Substitutions in an antibody Fv modelled against a DUF6922 protein

The target was a DUF6922 domain-containing protein from Candidatus Woesebacteria, possibly a single domain of it.

Target sequence: MSNKQFPSGLQAVLWSKNLNDLDTDKDKNYIINQVLAFGFLEHLQWLFKTYPKEVVKKTFLNNPIRTYSVKSLDFIKLILFGKKQVDLDEKKYVQHSL

Starting Fv: VH: QVQLVQSGAEVKKPGASVKVSCKASGFTIIFDYIHWVRQAPGQRLEWMGWIDIIRDDTIYDAKFQGRVTITRDTSASTAYMELSSLRSEDTAVYYCARAYSLDVGLDVWGQGTLVTVSS VL: DIVMTQSPDSLAVSLGERATINCKSSQSLYDDDLDYDGLAWYQQKPGQPPKLLIYWDSNRASGVPDRFSGSGSGTDFTLTISSLQAEDVAVYYCKQDGSYSTFGGGTKVEIK

Predicted complex (target, then binder):
């Protein structure tokens, strides 16, 4: 019944919901944020194939989550903006644990 | 170290097609857009279209719609531009150029490929 | 389709003097989601590919001298060379950025 467009390897990144219950339109914010924060190269390739880059960038900017390491945030900034030096409130993105 | 290296000059007869290649060196283009821009001798720059490499999604200027085809081979880090039904006014230097997003300028340019269309 | 109109077509300026190039778009280039204008400027010398000078209307690309500045908003944009140098003799193009792109007609800058 569901449109089977999710590689099974994404379940490890999209852990809050079964892949069979995900919808690329309805769950866009969750999918984009999780894959940007935790995805490997293969997951990122799937993400940018699934959504136009401008949609991914808009979601990243408008729906920040505090899940990135400093290094992973720098990598995603390079992909989305071509540089690490971006006018961005990084406190909304970088996670500090204990 | 980032370069776009294009295929060599071509001489074509009217009615033929030409296919120009654009290979990325020193980086991957998979997350990028490749644009094609031409310039006839002594004339202005003329945008032809772009390809979103990973999505294989293309947009063409209306002037070239129906005659231009932009493709890519992601494993070869290469984009291609094919122009069909060539005429003398298609004689130009053809450039490829990279943008990492649609909202920014073209920051890496190929060296250009001269295509000459003559009888 | 967005039409980009540059003026003047050519410009002669004495060494060390200010050069001003105008570019007008038929529609606003402002992106209210990202709060910038999608306008870039390019320099092209004979026999060379164009070189990006300015993006997002006013941001200098890496390695571009401070004498180059971009300004304007919406539909009206200006490239200024504050003190023209001999190496600045070139044709300058504006370009709108977006789903479709359009170059202006170019402005040739020469030494007076």
């Amino acid at each position: 019944m569901s449109n089977k467009q999710f590689p099974s390897g994404l379940q490890a990144v999209l852990w809050s919901k079964n892949l069979n219950d995900l919808d690329t339109d309805k769950d866009k914010n969750y999918i984009i944020n999780q894959v940007l924060a935790f995805g490997f190269l293969e997951h990122l390739q799937w993400l940018f194939k699934t959504y136009p880059k401008e949609v991914v960038k808009k979601t990243f900017l408008n729906n920040p989550i505090r899940t990135y390491s400093v290094k992973s945030l720098d990598f995603i900034k390079l992909i989305l903006f071509g540089k690490k030096q971006v006018d961005l409130d990084e406190k909304k993105y970088v996670q500090h644990s204990l | 170290q980032v370069q776009l290296v294009q295929s060599g000059a071509e001489v074509k007869k009217p009615g033929a097609s030409v296919k120009v290649s654009c290979k990325a060196s020193g980086f991957t283009i998979i997350f990028d857009y490749i644009h094609w821009v031409r310039q006839a001798p002594g004339q202005r720059l003329e945008w032809m279209g772009w390809i979103d490499i990973i999505r294989d999604d293309t947009i063409y200027d209306a002037k070239f719609q129906g005659r231009v085809t932009i493709t890519r081979d992601t494993s070869a880090s290469t984009a291609y531009m094919e122009l069909s039904s060539l005429r003398s006014e298609d004689t130009a230097v053809y450039y490829c150029a990279r943008a990492y997003s649609l909202d920014v300028g073209l920051d890496v340019w190929g060296q250009g490929t001269l295509v000459t269309v003559s009888s | 389709d967005i039409v980009m109109t540059q003026s003047p077509d050519s410009l002669a300026v004495s060494l060390g003097e200010r050069a001003t190039i105008n570019c007008k778009s038929s529609q606003s280039l402002y992106d209210d989601d990202l709060d910038y204008d999608g306008l870039a400027w390019y320099q092209q010398k004979p026999g060379q590919p164009p070189k990006l000078l300015i993006y997002w209307d006013s941001n200098r690309a890496s390695g571009v001298p401070d004498r180059f500045s971009g300004s304007g908003s919406g539909t009206d944009f200006t490239l200024t060379i504050s003190s023209l140098q001999a190496e600045d003799v070139a044709v300058y193009y504006c370009k709108q950025d977006g789903s479709y792109s359009t170059f202006g007609g170019g402005t040739k800058v020469e030494i007076k």

The site was largely helical, combining hydrophobic residues such as F48 and F81 with charged ones such as K53, E54, K57 and K58. Numbering is sequential along each chain. Binder residues are marked heavy or light, and unmarked residues belong to the target. Every structure and binding outcome was computed, not measured. The starting Fv was the first baseline.

Trial 1 made heavy I54W in CDR-H2, where isoleucine had packed against Q45, F48 and K49. Here the substitution sharply lowered predicted binding. No reliable pose emerged, possibly because tryptophan was too bulky to lie against this helix.

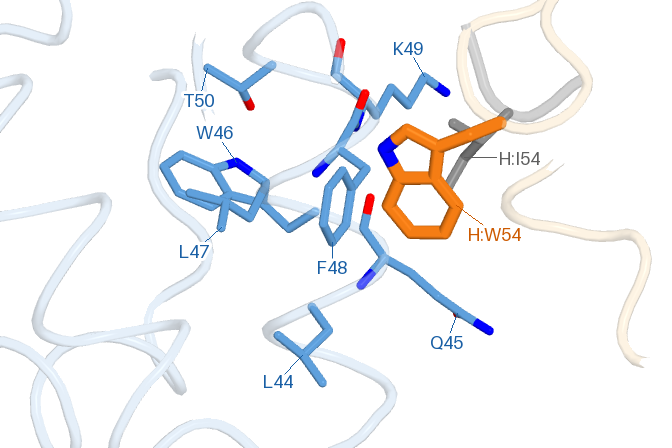
Heavy I54W overlaid on the baseline pose near Q45, F48 and K49, with the old side chain gray, the new one orange and target residues blue. Each close-up shows one of several predicted models, with close polar atoms joined by dashes; some don't hold up in repeat predictions, and the text doesn't count them.

Trial 2 combined heavy Y33K with light D33W/Y55A. Heavy Y33 had packed on K53 and hydrogen-bonded to E54, light D33 had formed a salt bridge with K58, and light Y55 had hydrogen-bonded to K83. Carrying these substitutions, the Fv was predicted to bind far more weakly than the baseline. It could not be placed confidently, and the loss could not be assigned to one change.

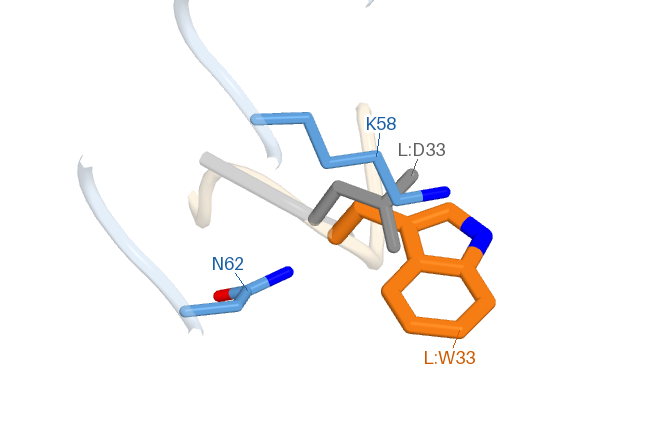
Light D33W overlaid on the baseline pose beside K58 and N62.

Trial 3 made heavy V104T in CDR-H3, where valine had no consistent target contact. In this variant the modelled interaction was strengthened, and it became the baseline. Threonine only grazed L80 and F81, but heavy S101 gained a hydrogen bond to the L80 backbone, light D31 paired with K58 and light L34 packed on L61. Heavy Y100 lost its bond to the F81 backbone. Replacing a methyl with a hydroxyl may have helped indirectly, by resettling the loop.

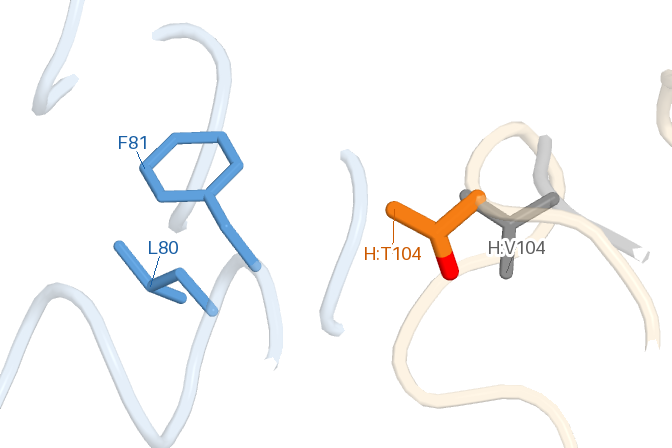
Heavy V104T beside L80 and F81.

Trial 4 joined heavy I30L with light Y36K/S99I. Heavy I30 had brushed Q45, light Y36 had brushed K57, and light S99 had no regular contact. Relative to the baseline, predicted affinity was raised, and all three were carried forward. Heavy L30 packed more fully on Q45 and heavy Y33 regained its bond to E54, while neither new light residue held a contact. The individual contributions remained unresolved.

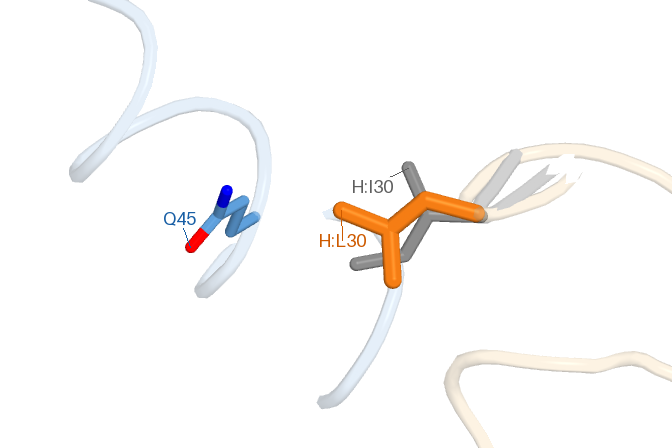
Heavy I30L beside Q45.

Trial 5 made heavy D56G in CDR-H2, at a position with no stable target contact. Here the substitution raised predicted binding and was retained. Glycine made no contact either, but neighbouring heavy R55 added packing on F48, perhaps helped by the freer backbone.

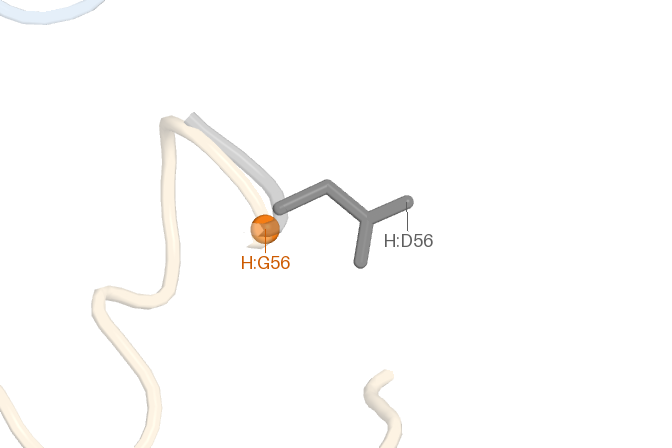
Heavy D56G, with no target residue near enough to draw.

Trial 6 made heavy R55L. The arginine had packed on F48, K49, Y51 and P52 and hydrogen-bonded to the backbone of K49 and T50. Carrying leucine, the Fv was expected to be a much weaker binder than the baseline. No dependable pose was found. Leucine lacks arginine's reach and its hydrogen-bond donors, which probably suited the carbonyls at the end of this helix.

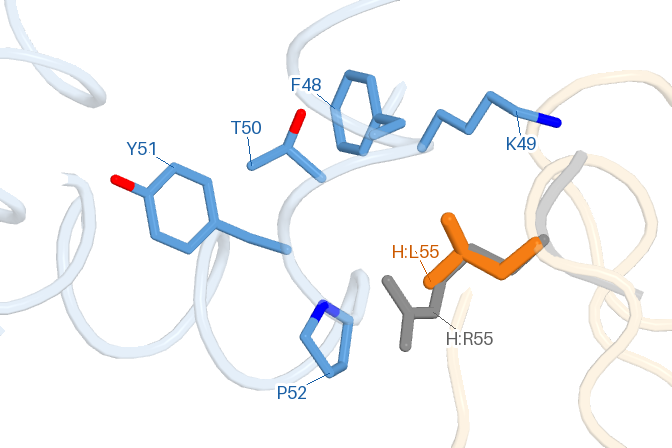
Heavy R55L overlaid on the baseline pose near F48 through P52.

Trial 7 made the reversion heavy T104V, at a threonine that by then packed on F81. In this variant the computed interaction was greatly weakened. Valine held no contact, heavy S101 exchanged the L80 backbone for E54 and K57, and heavy Y33 lost its bond to E54. Because the two side chains are similar in shape, the hydroxyl probably mattered.

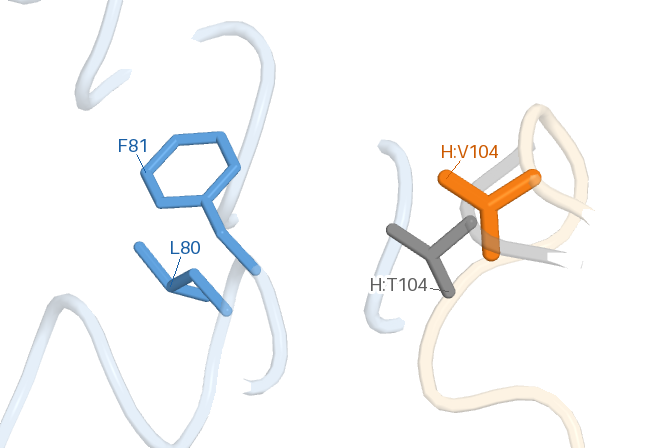
Heavy T104V beside L80 and F81.

Trial 8 combined heavy T104Y with light D33S/Y55D. Heavy T104 had packed on F81, light D33 had engaged K58 and N62, and light Y55 had contacted K83. Predicted affinity fell far below the baseline. Light S33 still touched K58 but could not form a salt bridge, the other two positions lost contact, and heavy S101 released L80. Any of these losses could have contributed.

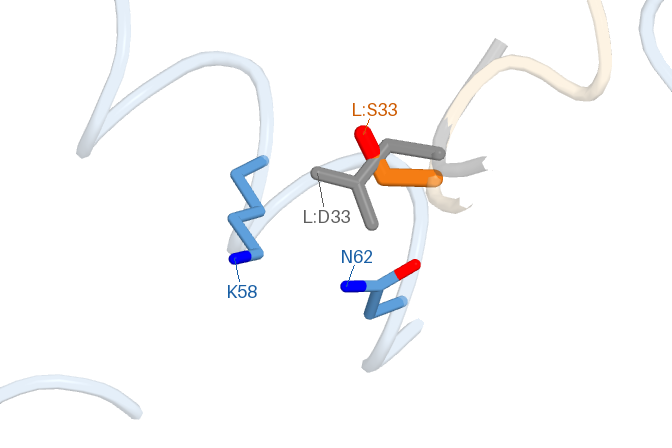
Light D33S beside K58 and N62.

Trial 9 combined heavy R55W with light D33E/Y55E, replacing the residues that contacted F48 through P52, K58 and N62, and K83, respectively. Here the substitutions greatly lowered predicted binding. The pose was unresolved. Losing the arginine's backbone bonds may have sufficed, as in trial 6, but the light changes were not tested separately.

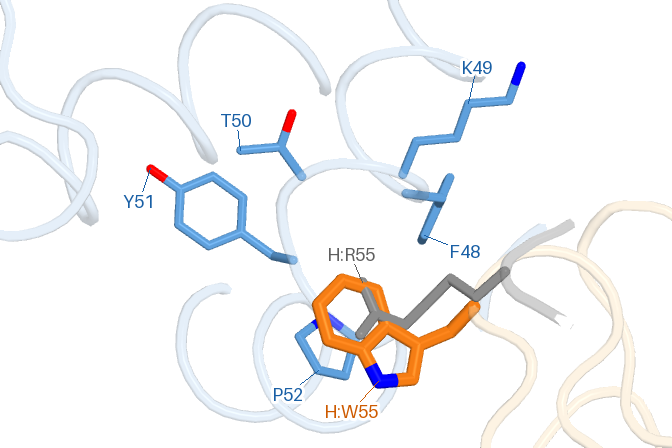
Heavy R55W near F48 through P52.

Trial 10 made heavy Y100N in CDR-H3. The tyrosine had packed on F81 and G82, with its backbone bonded to K53. Carrying asparagine, the Fv was predicted to bind more weakly than the baseline. Asparagine kept those contacts and added hydrogen bonds to the backbone of I79, F81 and G82, but heavy T104 and light W56 lost their packing on F81. The extra bonds apparently did not compensate for the ring.

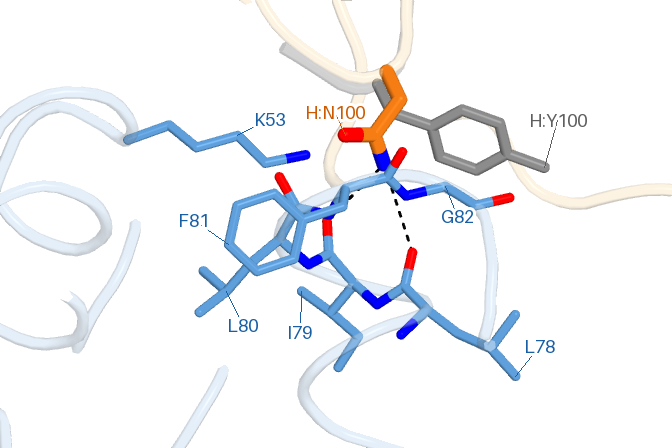
Heavy Y100N near K53, I79, F81 and G82.

Trial 11 made heavy S101G, at a serine that had packed on K57 and bonded to the L80 backbone. In this variant the modelled interaction was weakened. Glycine only skimmed E54 and K57, and the missing hydroxyl and looser loop were plausible causes.

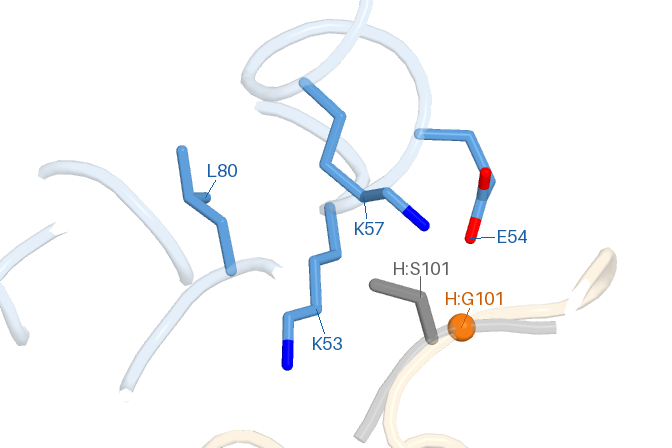
Heavy S101G near E54, K57 and L80.

Trial 12 made heavy L102N. The leucine had packed on E54 and bonded to it through its backbone. Relative to the baseline, predicted affinity was steeply lowered. Asparagine still touched E54, but the backbone bond vanished, along with the contacts from heavy Y33 to E54, heavy S101 to L80 and heavy T104 to F81. Leucine's nonpolar bulk may have held the loop in register.

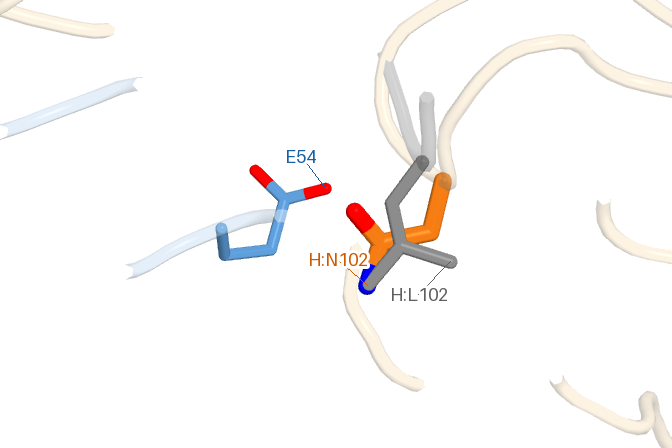
Heavy L102N beside E54.

Trial 13 made light D32E in CDR-L1, where aspartate had no lasting target contact. Here the substitution kept predicted binding about steady and was not adopted. Glutamate preserved the charge and likewise stayed clear of the target.

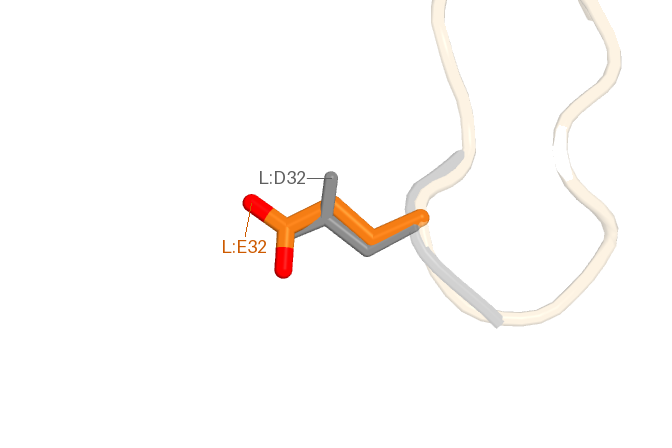
Light D32E, with no target residue within drawing range.

Trial 14 made light A61E in CDR-L2, where alanine had not engaged the target. Carrying glutamate, the Fv was predicted to bind more strongly, and it became the baseline. The new carboxylate formed a salt bridge with K84, which also paired with heavy D107 and packed against heavy T104. Light L34 reached F81, while light Y55 left K83. Capturing this lysine probably extended the interface.

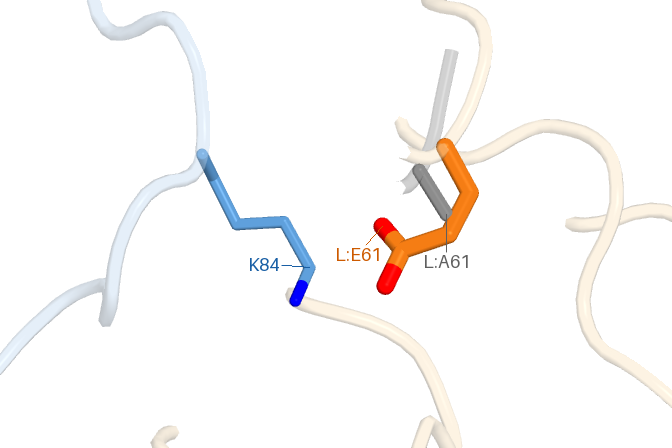
Light A61E beside K84.

Trial 15 made heavy T104Y alone, replacing a threonine that packed on F81 and K84. In this variant the computed interaction was severely weakened. Tyrosine lay against K83 instead, and the contacts from heavy S101 to L80, heavy D107 to K84 and light L34 to F81 were lost. Taken with valine, this suggested that the position needed both small size and polarity.

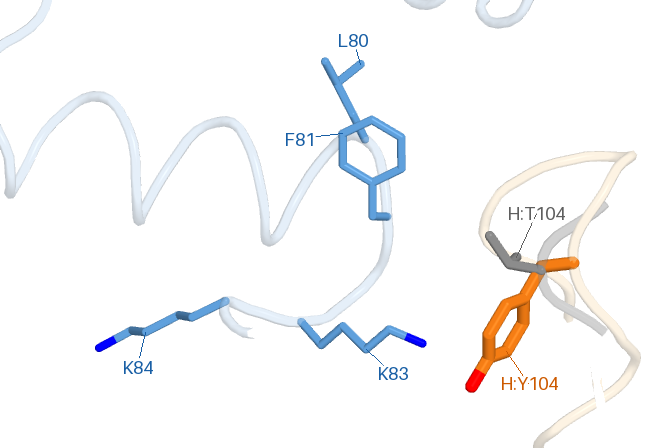
Heavy T104Y near L80, F81, K83 and K84.

Trial 16 made heavy Y100W, at the tyrosine contacting K53, F81 and G82. Predicted affinity was neither appreciably raised nor lowered, and the baseline was kept. Tryptophan preserved those contacts and added L78 and I79. Given the asparagine result, an aromatic ring seemed useful, but a larger one brought no evident gain.

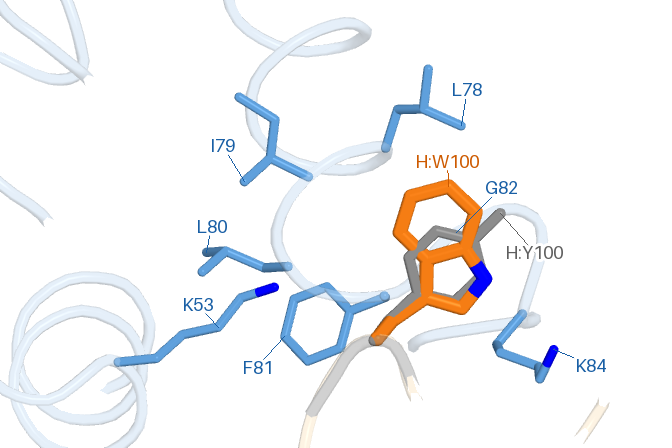
Heavy Y100W near K53, L78, I79, F81 and G82.

The best design came from trial 14 and carried heavy I30L/D56G/V104T and light Y36K/A61E/S99I. Its interface was modelled confidently, and its predicted binding was far stronger than at the start.

Final Fv: VH: QVQLVQSGAEVKKPGASVKVSCKASGFTILFDYIHWVRQAPGQRLEWMGWIDIIRGDTIYDAKFQGRVTITRDTSASTAYMELSSLRSEDTAVYYCARAYSLDTGLDVWGQGTLVTVSS VL: DIVMTQSPDSLAVSLGERATINCKSSQSLYDDDLDKDGLAWYQQKPGQPPKLLIYWDSNRESGVPDRFSGSGSGTDFTLTISSLQAEDVAVYYCKQDGIYSTFGGGTKVEIK

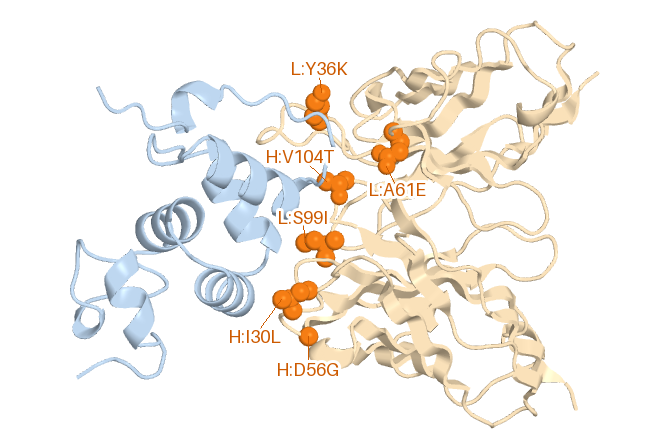
The final complex, with the target pale blue, the binder pale orange and side chains differing from the start as orange spheres.

Overall, the predictions favored an aliphatic heavy I54 against Q45, F48 and K49, and heavy R55 bonded to the target backbone, with glycine beside it. Heavy F31, never varied, covered the hydrophobic patch of L41, L44, F48 and I79. In CDR-H3 they favored an aromatic at heavy 100 against F81, serine at heavy 101 bonded to L80, leucine at heavy 102 against E54 and a small, polar threonine at heavy 104. Acidic residues complemented the target's lysines, notably light E61 and heavy D107 at K84, and heavy D103 at K57. They argued against added bulk at heavy 54 or 104, removing the arginine or the CDR-H3 serine and threonine hydroxyls, and putting asparagine at heavy 100 or 102. Heavy Y33, light D33 and light Y55 changed only in unfavorable combinations, so their individual requirements remained uncertain.